# Mutating an antibody Fv against a helicase associated domain

The target is a helicase associated domain-containing protein from Prevotellaceae, and the sequence used may be just one domain of it. The site is a largely helical surface with a short loop, where many acidic side chains surround a few hydrophobic ones. All structures here were modeled, so every effect on binding is a prediction rather than a measurement.

Target: MTQDERWVVKWREVMDFMTVNKRRPSKFVDEERGMRNWWKHQQKLFNAGELKEERVEMFNQLLELGERYKHINQWM

Starting Fv: VH: EVQLVESGGGVVQPGGSLRLSCAVSGFTFSTYSDHWVRQAPGKGLDWVSLIEASRGKTYYADSVKGRFTISRDSSKNSLYLQMNSLRTEDTALYYCAKRVLKPTGILRRLSWIWGQGTMVTVSS VL: DIQMTQSPSSLSASVGDRVTITCRASQSVVFALNWYQQKPGKAPKLLIYVASRLQSGVPSRFSGSGSGTDFTLTISSLQPEDFATYYCQQSFSDPRTFGPGTKVDIK

Modelled complex:
């Protein structure tokens, strides 16, 4: 599996997680930590302008969905 | 508005060299990448090369690797394509294109700015 | 390199017609597929990116669909300004590659 294919698989995993669970992946849940750490790493690249060009719009879609569920992930 | 102006095209014999330039005028958003795209007369589009803004990494189509070099001069706000060992199949209109990033809240929108092209003719 | 094909190579249509253009990649590009419009003597214009996202300022009569190897550009009601050549382009892997183009002419 190529690096580009692996990226898309992980992106899909995170998108599906949020679509099903109506919240962002949490660093406090073991099964979700991988998705959250992947997101944090991609966000760093995105902010630095280092994310691969074709991934930028895919990451925009992820950010839009994440904004929809932003407050659900917050601790009460 | 923003304009990209290509120059340096011309007629050259096979085996010759040309250096294309692309000058940017006007204000533009942050550059994500700069590209050269060519189109032979009556034919389709052919991607040639790109250079990333952040780290300066370059990429080339297999048909031009080892013969063409893309470069950028930030002080002159200019993009270049050094073309060596030219072949008749390199005959084309050469466009420069800039992929620009427009911040939109938490998002980053990408768009294109294209030049009008400069003609390169490689013939005996 | 990923080879791109388009079908048809050309078509004739009337204003108001629904037009469908297909694009096929030699291997999966997932959804890293763009559509460009080009008129004679002009630079290409991006219409659709990531298979289905409409570029800002592009009329809603344009739409894209597909993933993997098979993609479609649809113009729901052809307008006089839509007579042009349409190219697909994969941006999944370098070198990026264009399809050969589909020319849409006035009937």
């Amino acid at each position: 599996m190529t690096q580009d294919e692996r990226w898309v698989v992980k992106w899909r995993e995170v998108m599906d997680f949020m679509t099903v669970n109506k919240r962002r992946p949490s660093k406090f849940v073991d099964e979700e930590r991988g998705m959250r750490n992947w997101w944090k790493h991609q966000q760093k690249l995105f902010n630095a302008g280092e994310l691969k060009e074709e991934r930028v719009e895919m990451f925009n879609q992820l950010l839009e969905l994440g904004e929809r569920y932003k407050h659900i992930n917050q601790w009460m | 508005e923003v304009q990209l102006v290509e120059s340096g095209g011309g007629v050259v014999q096979p085996g010759g060299s040309l250096r294309l330039s692309c000058a940017v005028s006007g204000f533009t958003f942050s550059t994500y990448s700069d590209h050269w795209v060519r189109q032979a007369p009556g034919k389709g589009l052919d991607w040639v090369s790109l250079i990333e803004a952040s780290r300066g990494k370059t990429y080339y189509a297999d048909s031009v690797k080892g013969r063409f070099t893309i470069s950028r001069d930030s002080s002159k706000n200019s993009l270049y394509l050094q073309m060596n060992s030219l072949r008749t199949e390199d005959t084309a209109l050469y466009y420069c294109a800039k992929r620009v990033l427009k911040p939109t809240g938490i998002l980053r929108r990408l768009s294109w700015i294209w030049g009008q092209g400069t003609m390169v003719t490689v013939s005996s | 390199d990923i080879q791109m094909t388009q079908s048809p190579s050309s078509l004739s249509a009337s204003v108001g017609d629904r037009v469908t253009i297909t694009c096929r990649a030699s291997q999966s590009v997932v959804f890293a597929l763009n559509w460009y419009q080009q008129k004679p003597g002009k630079a290409p214009k991006l219409l659709i990116y990531v298979a289905s996202r409409l570029q800002s300022g592009v009329p809603s009569r344009f739409s894209g669909s597909g993933s993997g190897t098979d993609f479609t550009l649809t113009i729901s009601s052809l307008q006089p300004e839509d007579f042009a050549t349409y190219y697909c382009q994969q941006s999944f892997s370098d070198p990026r590659t264009f399809g050969p183009g589909t020319k849409v002419d006035i009937k």

HC and LC mark the antibody's heavy and light chain residues, and residues without a chain label belong to the target. Numbering runs sequentially along each chain.

## 1. HC S54->V

HC S54, in CDR-H2, only grazed A48, G49 and E50. The mutant was far superior to the starting design by the score and became the running best. Valine settled against G49 and E50, and LC F92 gained contact with V8. The larger, nonpolar side chain probably covered the target's loop better than serine did.

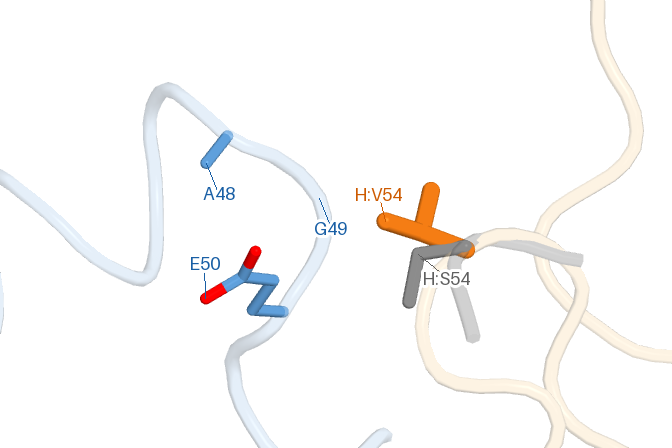
HC S54->V near A48, G49 and E50, with the old side chain gray, the new one orange and target residues blue. Each close-up shows one of several predicted models, with close polar atoms joined by dashes; the discussion ignores those that don't recur across predictions.

## 2. HC L107->P + LC V50->A

HC L107, in CDR-H3, lay against N60, L63 and E64, while LC V50, in CDR-L2, touched E57. The calculation found little difference, and the running best stood. Proline made no lasting contact, but the pose shifted: alanine met W11, and HC L50 and HC E52 reached E53. These gains may have offset the losses.

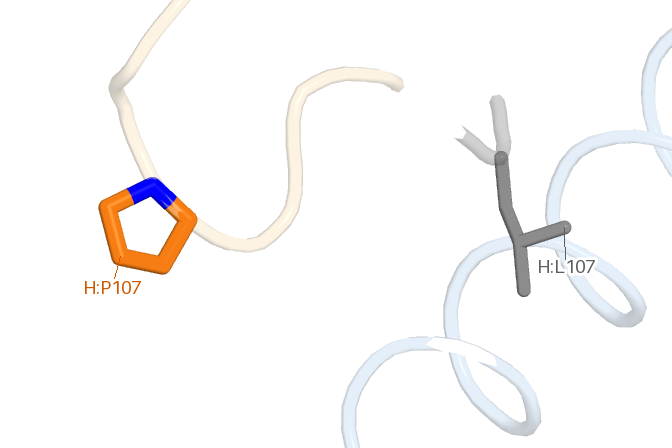
HC L107->P, with the old binder laid onto the new pose and no target residue close enough to draw.

## 3. HC Y59->F + LC D94->G

HC Y59, in CDR-H2, brushed K52. LC D94, in CDR-L3, formed a salt bridge with K52 but sat near the like-charged E54. This pair ranked far worse and was dropped. Neither replacement held a target contact, and HC Y32 and HC V54 both lost G49. A looser hold on the loop may be responsible, though the two mutations cannot be separated.

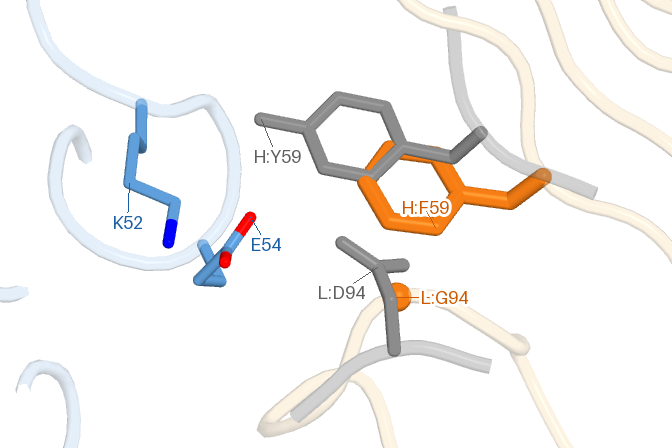
HC Y59->F + LC D94->G, shown with K52 and E54.

## 4. HC Y32->L

HC Y32, in CDR-H1, rested against G49, E53 and V56 and hydrogen-bonded to the backbone of L51. Leucine was strongly disfavored by the calculation and was not kept. The mutant could not be placed reliably on the target. Leucine lacks both the broad ring and the hydroxyl, which together probably anchored the loop.

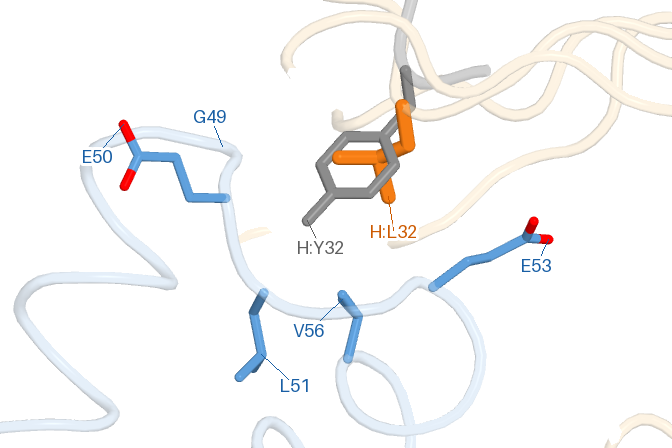
HC Y32->L, shown with G49, E50, L51, E53 and V56.

## 5. HC P103->R + LC R53->K

HC P103, in CDR-H3, had no steady contact, whereas LC R53, in CDR-L2, touched Q61 and formed a salt bridge with E64. The combination was predicted to be advantageous and became the running best. Lysine kept the bridge but left Q61, and the new arginine found no partner. The contacts do not explain the gain, although added positive charge may suit this acidic surface.

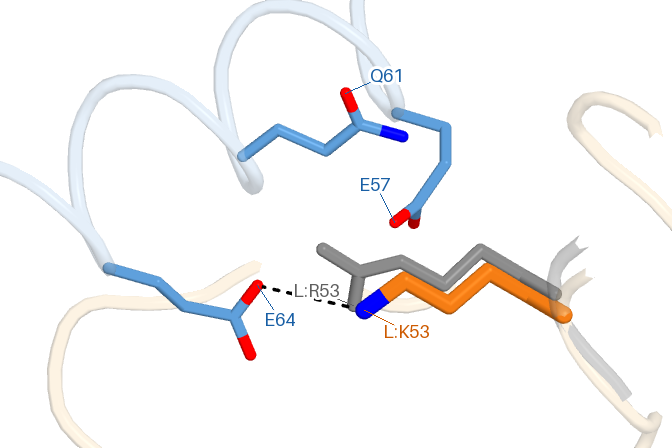
LC R53->K, shown with E57, Q61 and E64.

## 6. HC S33->P + LC S93->L

HC S33, in CDR-H1, hydrogen-bonded to E53, and LC S93, in CDR-L3, scarcely reached D4. The mutant was far inferior by the score and was discarded. No dependable binding pose emerged. Proline cannot donate a hydrogen bond and might distort the backbone beside HC Y32, but the leucine may also have contributed.

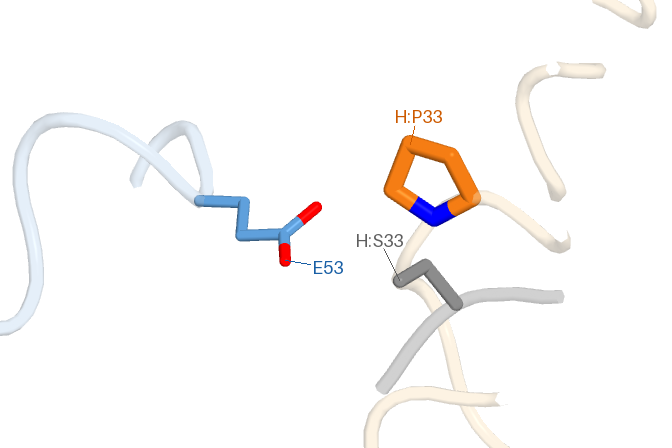
HC S33->P, shown with E53.

## 7. HC R99->L + LC S93->W

HC R99, in CDR-H3, formed a salt bridge with E53, while LC S93 lay at the fringe of D4. Together the mutations were predicted to be highly damaging, and neither was retained. Leucine still touched E53, but the bridge was gone, as was the hydrogen bond from HC H35. Tryptophan met E5, which LC F92 lost. Stripping polar partners from an enclosed carboxylate is a plausible cause.

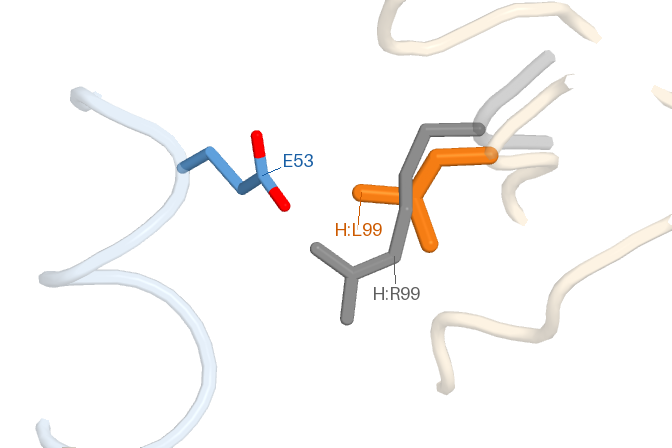
HC R99->L, shown with E53.

## 8. HC L107->R + LC V30->T

HC L107 spanned N60, L63 and E64, and LC V30, in CDR-L1, touched V8. The mutant ranked far worse, leaving the running best in place. Threonine kept V8, but arginine touched only E64. HC I106 lost L63, and HC R99 replaced HC R109 in bridging to E57. Since proline had been tolerated at HC 107 in a shifted pose, lost leucine contacts alone are an incomplete explanation.

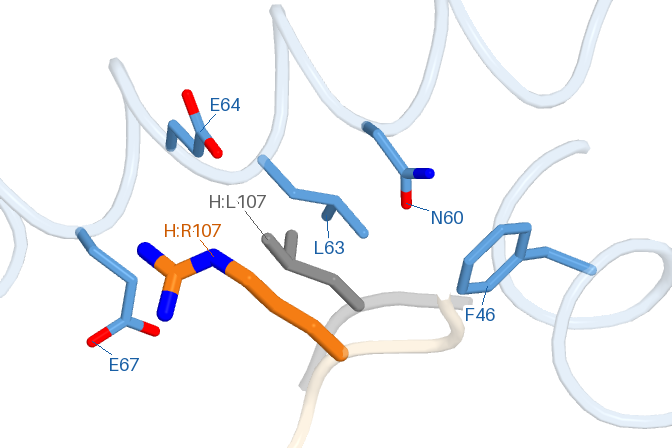
HC L107->R, shown with F46, N60, L63, E64 and E67.

## 9. HC R108->V + LC A32->L

HC R108, in CDR-H3, leaned on F46 and hydrogen-bonded to N60 through its backbone. LC A32, in CDR-L1, had no regular contact. The calculation favored this mutant, which became the running best. Valine preserved both interactions and added V56, while leucine reached M58, as did LC F31. Both mutations matched nonpolar side chains to hydrophobic target residues, so either or both could account for the gain.

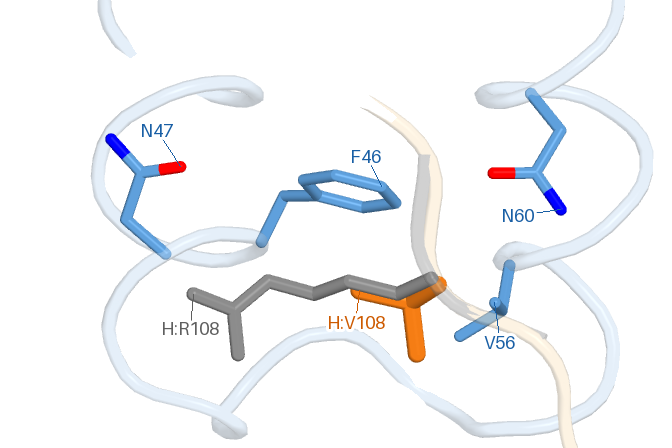
HC R108->V, shown with F46, N47, V56 and N60.

## 10. HC Y32->L + LC D94->T

HC Y32 contacted G49, L51, E53 and V56, with its hydrogen bond to the L51 backbone. LC D94 bridged to K52 near the acidic D4 and E54. By the score, the pair was far inferior, and it was set aside. Leucine retained only E53 and V56, and threonine made no steady contact. Given mutant 4, losing the tyrosine may have been enough.

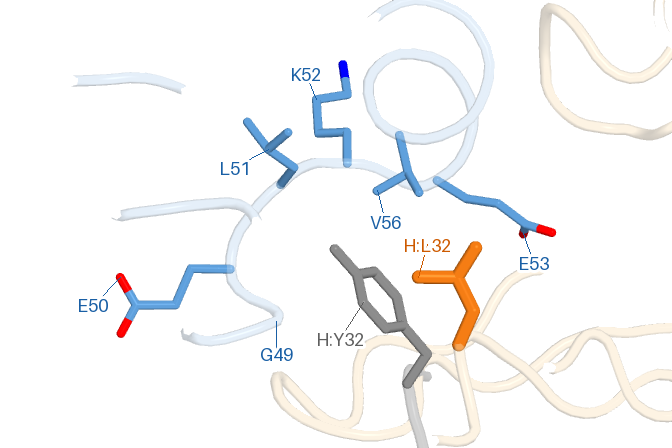
HC Y32->L, shown with the G49 to E53 stretch and V56.

## 11. HC Y32->L + HC A53->K

HC Y32 again began against the target's loop, E53 and V56, while HC A53, in CDR-H2, had no stable contact. The calculation heavily disfavored the pair, so the running best remained. Leucine touched only E53, and lysine found no partner. HC V54 lost G49 and HC R55 lost E50, suggesting that the tyrosine also helped its neighbors hold the loop.

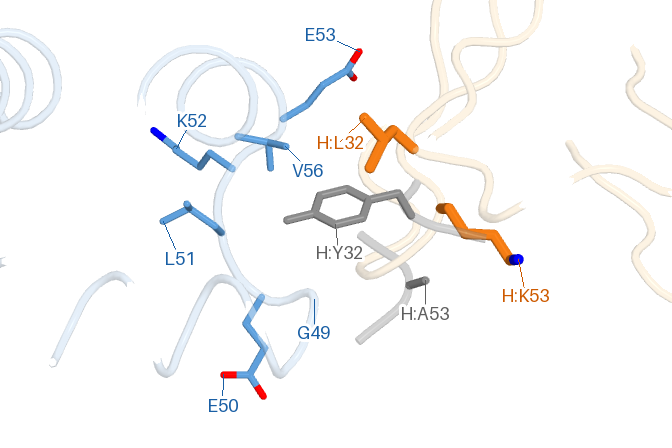
HC Y32->L + HC A53->K, shown with the G49 to E53 stretch and V56.

## 12. HC L110->N + LC F92->L

HC L110, in CDR-H3, sat against E53 and V56, and LC F92, in CDR-L3, covered D4, E5 and V8. The mutant ranked much worse and was not carried forward. Asparagine merely skimmed E57, and the new leucine only grazed V8 and E54. Close packing was lost in two places, and both losses may have mattered.

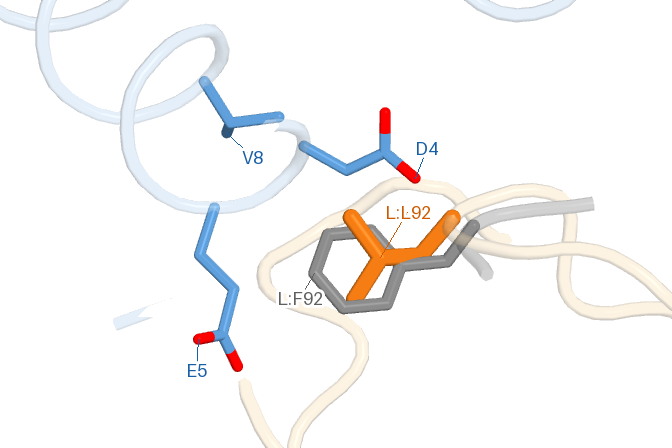
LC F92->L, shown with D4, E5 and V8.

## 13. LC Y49->F + LC D94->Q

The framework residue LC Y49 lay against E57, while LC D94 paired with K52 close to D4 and E54. These mutations were predicted to be tolerated, with no clear gain, and the running best was unchanged. Phenylalanine kept E57, so the hydroxyl appeared dispensable. Glutamine hydrogen-bonded to E54, and this bond, with relief of charge repulsion, may have balanced the lost salt bridge.

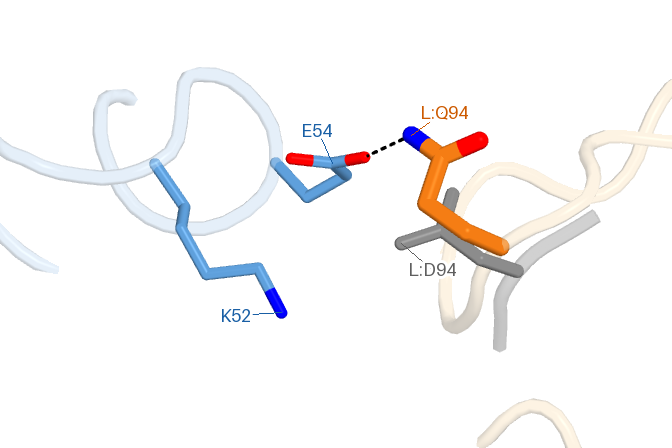
LC D94->Q, shown with K52 and E54.

## 14. HC L110->I

HC L110 contacted E53 and V56. Its isomer, isoleucine, was predicted to be severely damaging and was rejected. It touched V56 and E57 instead, while HC H35 lost its bond to E53, HC V54 lost E50 and HC I106 lost L63. Branching nearer the backbone probably disturbed a close fit, implying that shape mattered as well as hydrophobicity.

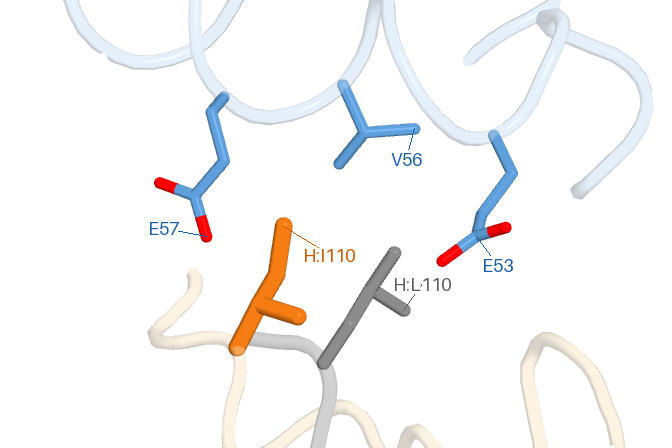
HC L110->I, shown with E53, V56 and E57.

## 15. HC L110->R + LC L32->Y

HC L110 lay against E53 and V56, and LC L32 against M58. This mutant was far inferior by the score and was not adopted. Modeling gave no trustworthy pose. Both replacements were larger and more polar and may have crowded the interface, though neither was tested alone.

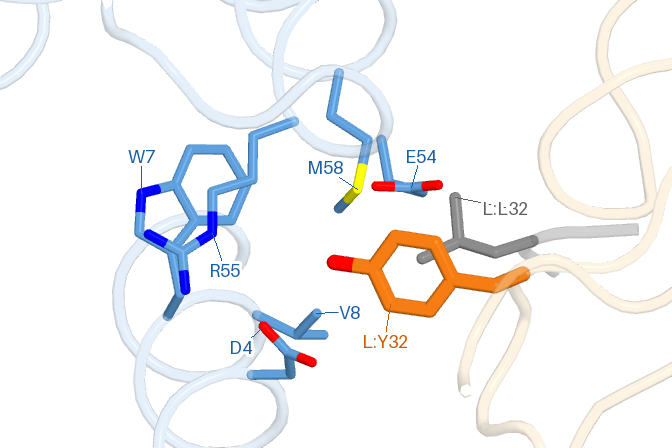
LC L32->Y, shown with D4, W7, V8, E54, R55 and M58.

## The final design

Mutant 9 was the best overall and ranked far better than the start, with a confidently predicted interface. It carried HC S54->V + HC P103->R + HC R108->V + LC A32->L + LC R53->K. In its model, LC K53 bridged to E57 rather than E64.

Final Fv: VH: EVQLVESGGGVVQPGGSLRLSCAVSGFTFSTYSDHWVRQAPGKGLDWVSLIEAVRGKTYYADSVKGRFTISRDSSKNSLYLQMNSLRTEDTALYYCAKRVLKRTGILVRLSWIWGQGTMVTVSS VL: DIQMTQSPSSLSASVGDRVTITCRASQSVVFLLNWYQQKPGKAPKLLIYVASKLQSGVPSRFSGSGSGTDFTLTISSLQPEDFATYYCQQSFSDPRTFGPGTKVDIK

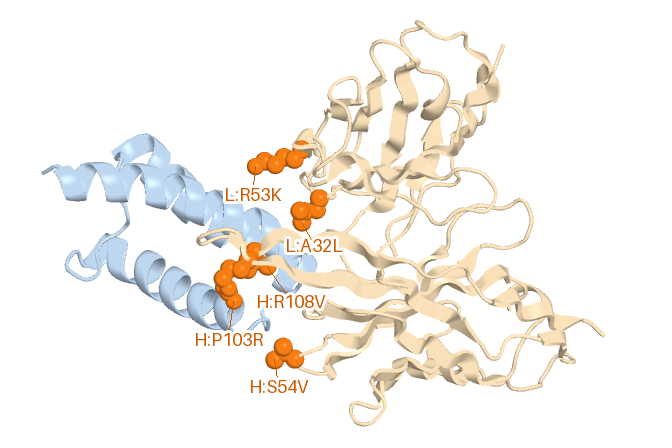
The final complex, with the target pale blue, the binder pale orange and side chains that differ from the start as orange spheres.

## What this target wants

The predictions favor tyrosine at HC 32 and valine at HC 54 against the G49 to L51 loop, and leucine at HC 110 against E53 and V56. These preferences have the firmest support, because each position was mutated alone.

Paired mutations suggest keeping polar and basic partners around E53, which in the final model were HC S33, HC H35, HC R99 and LC R96. They also point to aliphatic side chains at HC 108 for F46 and V56 and at LC 32 for M58, and to an aromatic ring at LC 92 for D4, E5 and V8. LC Y49 and LC D94 appeared more forgiving, accepting phenylalanine and glutamine together.

The calculations argue against removing the HC 32 ring, reshaping HC 110 or depriving E53 of its partners. Despite the site's acidity, they also caution against putting arginine where a leucine already fits closely.